Side-chain edits to a nanobody against a Dermacoccus methyltransferase domain

A tryptophan in a loop near the target's C-terminus marks a site that also includes a phenylalanine and helices bearing aliphatic and charged side chains. The target is a Dermacoccus protein containing a methylated-DNA-[protein]-cysteine S-methyltransferase DNA binding domain, and the binder is a 125-residue nanobody. All structures and binding outcomes here come from computation, not measurement.

Target sequence: MSAAGGTSRSEPRPHERAREELRERVVEVVHDVPEGAVTTYGDIAAVVGTGARQVGRIMSEGDAAWPWWRVTNAAGRLPEHLQAEALAAYREEGTPIRGDHADLRRARWRPGFDE

Starting nanobody: QVQLVESGGGVVQTGDSLMLSCTVSGHDLRYNVMGWFRQTPRKQREFVAAIFWLVGTPIYGNSVKGRFTVSRDNAKNMVYLRMNSLKPEDTAVYFCAVLPPNYQNDFDPDRAKYWGQGTQVTVSS

Backbone model:
């Protein structure tokens, strides 16, 4: 997790501020994903008004302390180098698994659908 | 029970401004999109503006961009449409709607979960 710090830097440009705000909202949704469930880059994109590719970029730049294993692509997979660690987390959390990845049919949580 | 109630419509002159309000009760809006649509006789409902509730990001239809502003008040569960520089072609019944998460990257009225009753806006020349 990045060190918490004040924002005493120069005033960010409008595009930079918008990206920071988007990142903050994506992080909020990531932390809303329940233990034992996963959501997709596309599911998050649909509620923050961006694309799945941009969400994936935000996740790749994210903090190791985030529950990152709970956010996958549309197939239930993460980047190859993270799959083993994600599977360990799924087993610990009781997340349904299909082969070497999350079983989206059983594990998927979609923001705005599962009250 | 989910209810959407629009208010603020009326008769105004070309160049005037109006603010529409929509109060939503009985539904958690956190991950939803709130939309404004309008309809004239003989036409399908036209997308006007939307706001992603969680982030507050607005999206506008091309015919209103730069003139209309959508906003929301989280605490009051309300969405607003401020309409500036009104023209006769803005005359319509305006509806607010609750839309599901935006998977299709469009604002198709057929996907709306709930609709308000509509409020008439009439712009005289």
């Amino acid at each position: 997790m990045s060190a918490a710090g004040g924002t005493s830097r120069s005033e960010p440009r409008p595009h930079e501020r918008a990206r920071e705000e988007l990142r903050e909202r994506v992080v909020e949704v990531v932390h809303d994903v329940p233990e034992g469930a996963v959501t997709t880059y596309g599911d998050i994109a649909a509620v923050v008004g961006t694309g799945a590719r941009q969400v994936g970029r935000i996740m790749s730049e994210g903090d190791a302390a985030w529950p990152w294993w709970r956010v996958t692509n549309a197939a239930g997979r993460l980047p190859e180098h993270l799959q083993a660690e994600a599977l360990a987390a799924y087993r610990e959390e009781g997340t349904p698994i299909r082969g070497d990845h999350a079983d989206l049919r059983r594990a998927r949580w979609r923001p705005g659908f599962d009250e | 029970q989910v209810q959407l109630v629009e208010s603020g419509g009326g008769v105004v002159q070309t160049g005037d401004s109006l603010m529409l309000s929509c109060t939503v009760s009985g539904h958690d809006l956190r991950y939803n999109v709130m939309g404004w649509f309008r309809q004239t006789p003989r036409k399908q409902r036209e997308f006007v503006a939307a706001i992603f509730w969680l982030v507050g990001t607005p999206i506008y239809g091309n015919s209103v961009k730069g003139r209309f502003t959508v906003s929301r008040d989280n605490a009051k569960n309300m969405v607003y449409l401020r309409m500036n520089s009104l023209k006769p072609e803005d005359t319509a019944v305006y509806f607010c709607a609750v839309l599901p998460p935006n998977y299709q990257n469009d604002f198709d009225p057929d996907r709306a979960k709930y609709w308000g009753q509509g409020t008439q806006v009439t712009v005289s020349s």

Numbering runs sequentially along each chain rather than by an antibody scheme. Edits are always to the binder, and each round modifies the baseline, the best design so far.

Round 1. Y31K and L54V alter CDR1 and CDR2. Tyr31 lies against the target's Val29, Val47, Trp109, Pro111 and Gly112 and hydrogen-bonds to its Asp32, while Leu54 grazes the nearby helices. Against the baseline, predicted binding is far inferior. No reliable pose emerges, perhaps because flexible lysine fills this largely nonpolar patch less well than a ring.

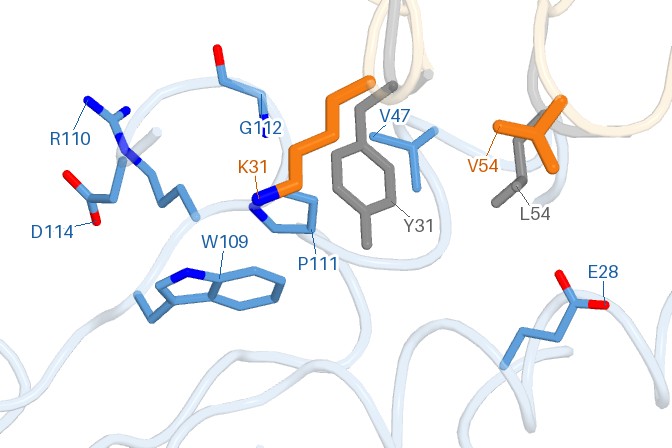
Y31K and L54V near target Val47, Trp109 and Pro111, with old side chains gray, new ones orange and target residues blue. Each close-up shows one of several predicted models, with close polar atoms joined by dashes; some don't hold up in repeat predictions, and the text doesn't count them.

Round 2. Y31H puts a smaller ring in place of the tyrosine bonded to target Asp32, while L54V shortens the leucine skimming target Arg25 and Val47. Predicted binding strength seems much lower than the baseline's. The pose is uncertain, and either edit, or the combined loss of bulk, could be responsible.

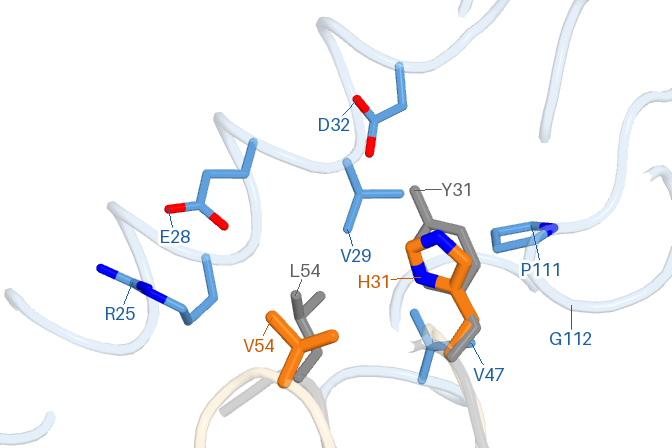
Y31H and L54V with target Arg25, Val29, Asp32 and Val47.

Round 3. N102F and Y103R change CDR3. Asn102 shares a backbone hydrogen bond with target Ala46, and Tyr103 hydrogen-bonds to target Asp43 while resting on that residue, Ala46 and Phe113. Modelled binding suffers. No dependable contacts explain why, though a bulky phenylalanine might shift the loop's backbone.

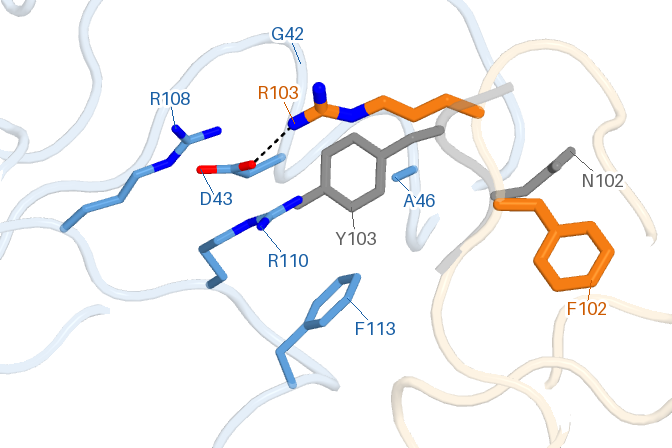
N102F and Y103R with target Asp43, Ala46 and Phe113.

Round 4. Y31I and Y103D replace the tyrosines that hydrogen-bond to target Asp32 and Asp43, respectively. The variant's computed binding is far inferior to the baseline's. Its placement is unresolved. Isoleucine offers neither a ring nor a side-chain donor for Asp32, a plausible cost that cannot be separated from the effect of Y103D.

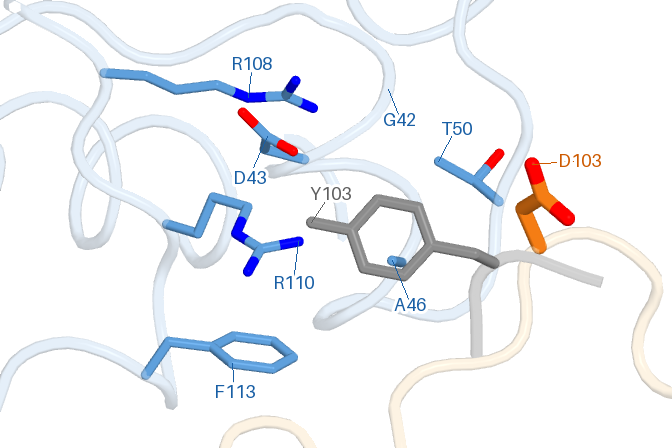
Y103D with target Asp43, Ala46 and Phe113.

Round 5. F52Y adds a hydroxyl to the CDR2 ring lying on target Val48 and Gly49, and Y103W enlarges the ring beside target Ala46 and Phe113. Expected binding strength falls well below the baseline's. The model finds no convincing arrangement, so crowding by the larger rings is only a conjecture.

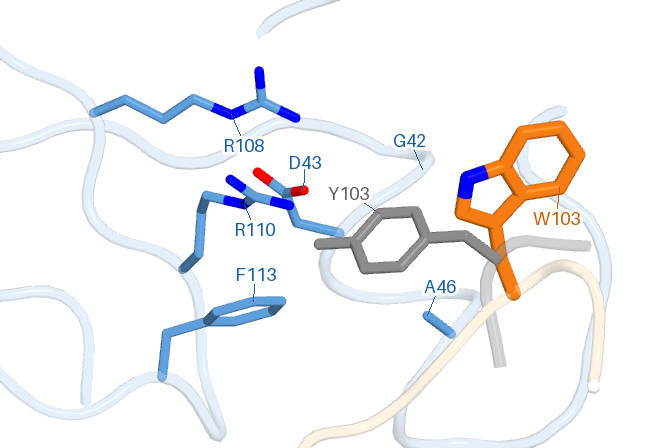
Y103W with target Asp43, Ala46 and Phe113.

Round 6. Y31F removes the hydroxyl from the tyrosine bonded to target Asp32, and F52R replaces the ring against target Val48 and Gly49 with a long, charged side chain. Predicted binding suffers badly, and the starting design remains the baseline. There is no trustworthy pose, but phenylalanine at 31 cannot supply that hydrogen bond, which may matter.

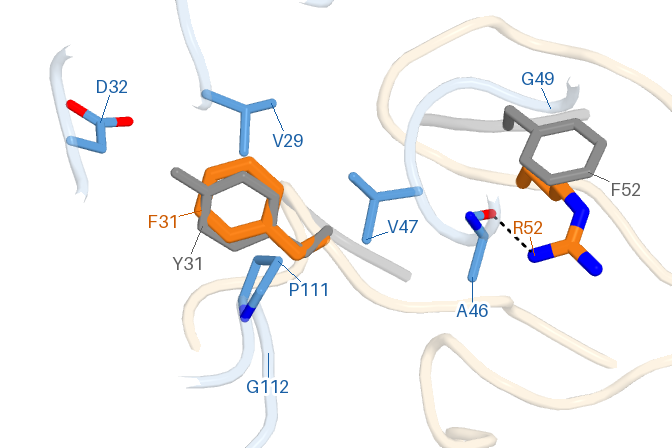
Y31F and F52R with target Asp32, Val47 and Gly49.

Round 7. R30K swaps the CDR1 arginine that forms a salt bridge with target Asp32, and F52V shrinks the residue on target Val48 and Gly49. Predicted binding is superior, and both edits enter the baseline. Lys30 lies along target Glu28 and pairs with both it and Asp32, while Val52 only brushes Val47. The binder's Asn32 and Pro101 gain contact with target Gly112 as Tyr31 moves from that glycine to Asp32, and Asn102 loses its backbone bond. The wider charge pairing may help, although neither edit is tested alone.

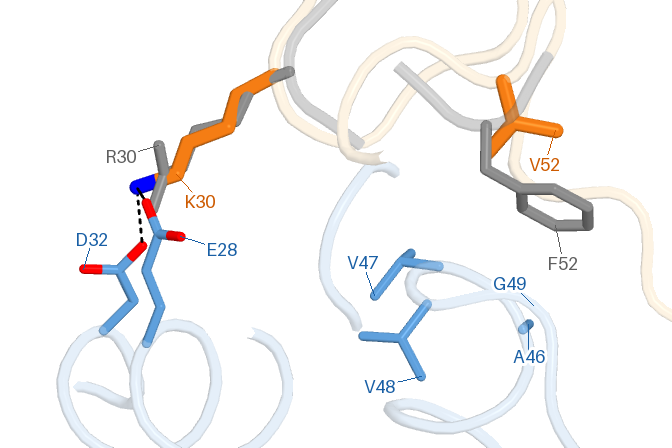
R30K and F52V with target Glu28, Asp32, Val47 and Val48.

Round 8. Y31F and N32I make neighbouring CDR1 positions nonpolar. Tyr31 hydrogen-bonds to target Asp32, and the binder's Asn32 to the backbone of target Gly112. Computed binding strength seems far lower than the baseline's. No pose is well supported, plausibly because neither new side chain can form hydrogen bonds.

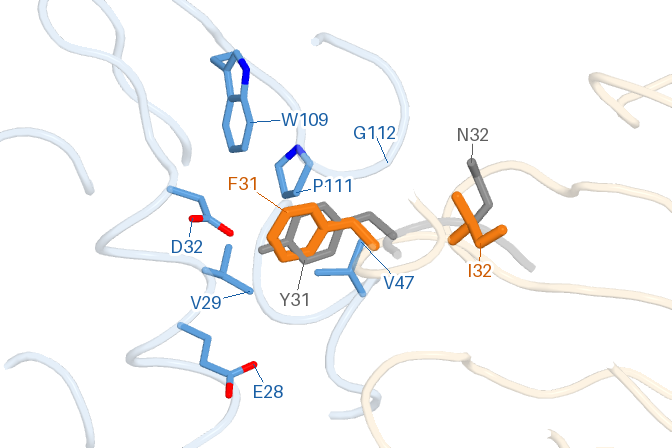
Y31F and N32I with target Asp32, Pro111 and Gly112.

Round 9. Y31R replaces the ring among target Val29, Asp32, Val47 and Pro111, and P100H replaces a CDR3 proline touching target Phe113. Modelled binding suffers greatly, leaving no credible pose. Arginine could pair with Asp32 but may fit its nonpolar surroundings poorly, and losing proline may loosen CDR3.

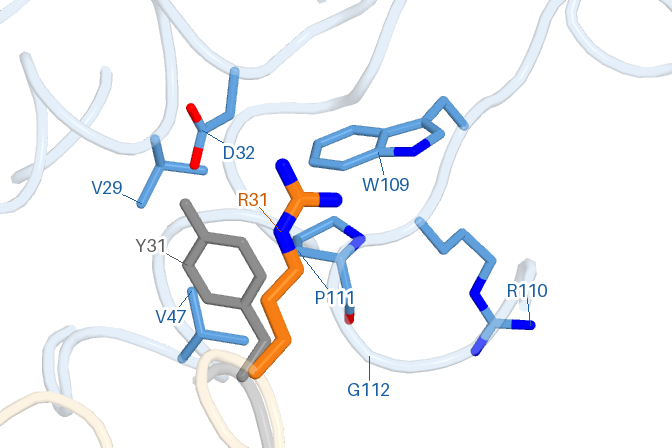
Y31R with target Val29, Asp32, Val47 and Pro111.

Round 10. Y31I and Y103W again replace the tyrosines bonded to target Asp32 and Asp43. Set against the baseline, the variant is predicted to be far inferior. The binder cannot be placed with confidence. Both edits have already appeared in unfavorable pairs, which casts suspicion on each without isolating either.

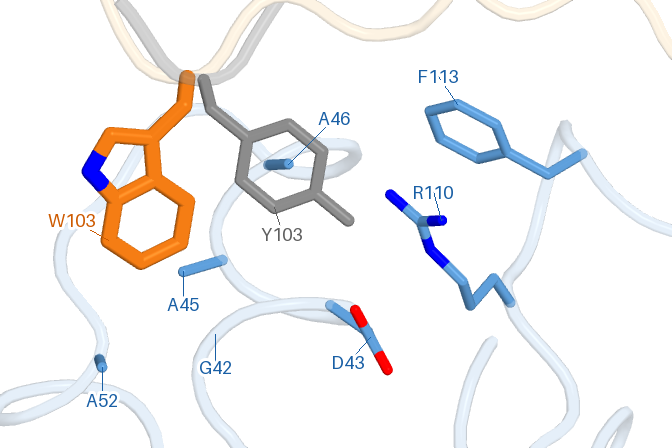
Y103W with target Asp43, Ala46 and Phe113.

Round 11. V52F restores phenylalanine where valine grazes target Val47, and P101Y replaces the proline nestled among target Ala46, Val47, Gly112 and Phe113. Expected binding strength is much lower than the baseline's. The pose is undetermined, but since the starting design accommodates Phe52, the large tyrosine at 101 is the likelier cause.

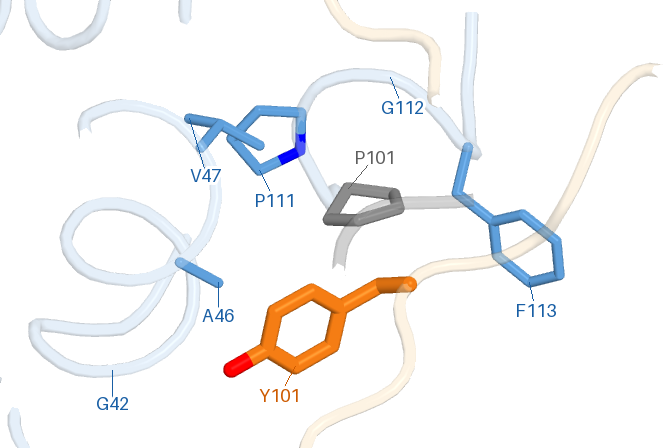
P101Y with target Ala46, Val47, Gly112 and Phe113.

Round 12. K30N removes the charge paired with target Glu28 and Asp32, and P101L replaces the proline between the target's Val47 and Phe113. Predicted binding suffers severely. No reliable complex forms in the model. Asparagine cannot make salt bridges and leucine lacks proline's compact rigidity, so either could contribute.

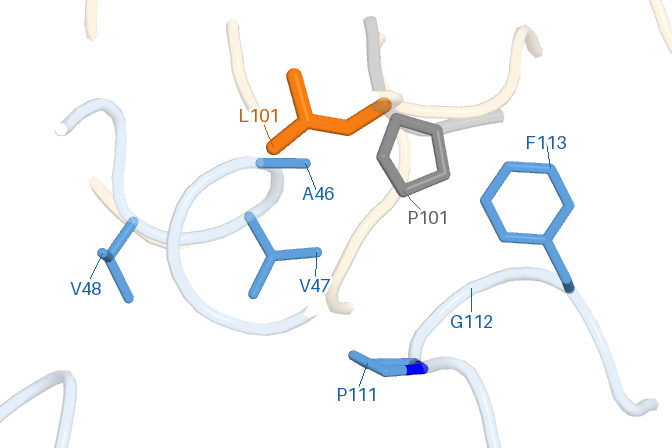
P101L with target Ala46, Val47 and Phe113.

Round 13. V52R lengthens a residue in light contact with target Val47, and Y103D replaces the tyrosine that bonds to target Asp43 and leans on Ala46 and Phe113. Computed binding is superior to the baseline's, and both edits are kept. Arg52 hydrogen-bonds to the backbone of Ala46 and lies over Gly49, Asp103 retains only the Ala46 contact, and Tyr31 gains contact with target Trp109. Arginine's reach probably suits this helix end, where backbone carbonyls are exposed. Arg52 and Asp103 each appeared earlier beside a Tyr31 edit, which now looks the likelier liability in rounds 4 and 6.

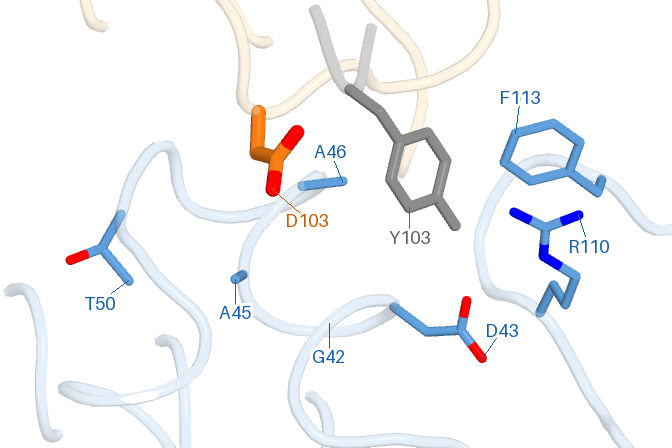
Y103D with target Asp43, Ala46 and Phe113.

Round 14. R52M removes the side chain bonded to the backbone of target Ala46, and D103K reverses the charge resting on that alanine. Predicted binding strength seems about level, so the baseline stands. Met52 meets target Val47 and Gly49, and Lys103 meets Gly42 and Ala46. The binder's Lys113 switches its salt bridge from target Glu115 to Asp114, and Tyr31 loses Trp109. Nonpolar contact may compensate for the lost hydrogen bond, and position 103 appears to accept either charge.

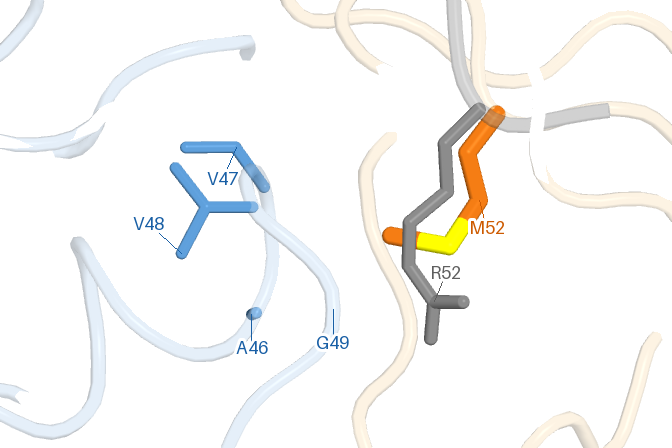
R52M with target Ala46, Val47 and Gly49.

Round 15. Y31S shortens the residue spanning target Val29, Asp32, Val47, Trp109 and Pro111, and L54I reshapes the leucine now against target Arg25 and Val47. Modelled binding suffers heavily, with no secure pose. Serine keeps a hydroxyl but is probably too small to cover the patch, while the effect of L54I is unknown.

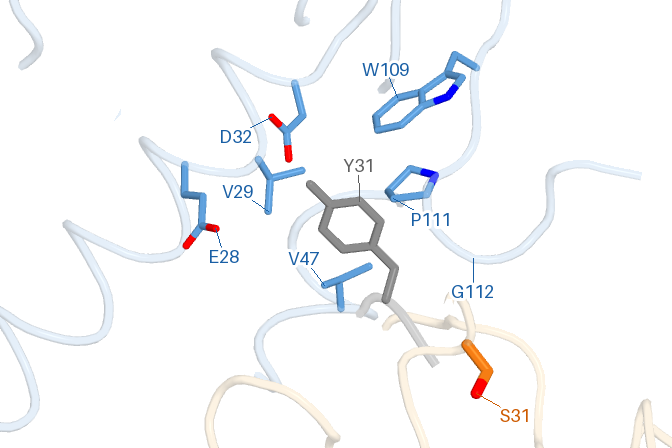
Y31S with target Asp32, Val47, Trp109 and Pro111.

Round 16. Y31H changes the ring bonded to target Asp32, and N32K lengthens the binder residue bonded to the backbone of target Gly112. Predicted binding is superior to the baseline's, and both edits are retained. His31 hydrogen-bonds to target Asp32 and Glu115 while lying against Val47, Trp109 and Pro111. Lys32 keeps the Gly112 bond and also rests on that glycine, although the binder's Lys113 loses its own bond there. Histidine probably suits a nonpolar patch with acidic edges. Its different fate in round 2 may reflect L54V, the absence of Lys32 or the earlier baseline.

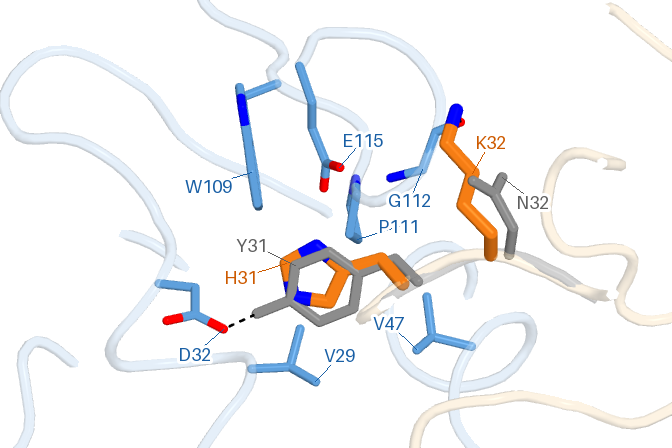
Y31H and N32K with target Asp32, Trp109, Gly112 and Glu115.

The best design overall carries R30K, Y31H, N32K, F52R and Y103D relative to the start. It is predicted to bind far better, with a confidently modelled interface.

Final nanobody: QVQLVESGGGVVQTGDSLMLSCTVSGHDLKHKVMGWFRQTPRKQREFVAAIRWLVGTPIYGNSVKGRFTVSRDNAKNMVYLRMNSLKPEDTAVYFCAVLPPNDQNDFDPDRAKYWGQGTQVTVSS

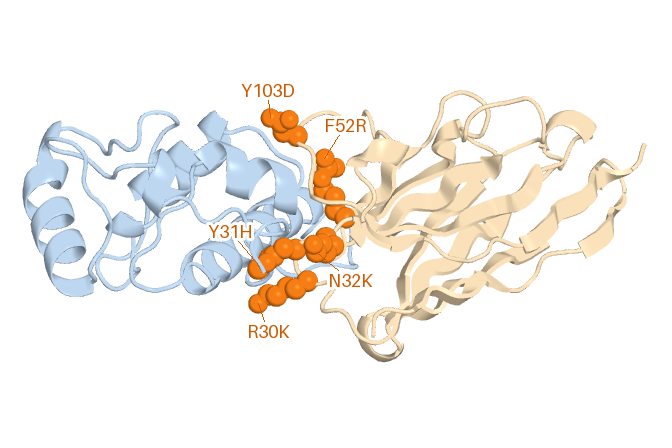
The final complex, with the target pale blue, the binder pale orange and side chains that differ from the start as orange spheres.

For this target, the predictions favor a CDR1 with a positive charge at 30 for Glu28 and Asp32, a ring that can donate hydrogen bonds at 31, and a donor at 32 for the Gly112 backbone. In CDR2 they favor a long side chain at 52, arginine or methionine, over target Gly49, with Leu54 and Val55 retained against the target's Arg25, Val47 and Val48. In CDR3, Pro100 and Pro101 supply compact contact with target Phe113, while position 103 needs no aromatic ring. The changes to avoid are a ringless or purely nonpolar residue at 31, loss of the charge at 30, replacement of Leu54 or either proline, and tryptophan at 103. Because every edit was paired with another, each of these preferences remains an inference.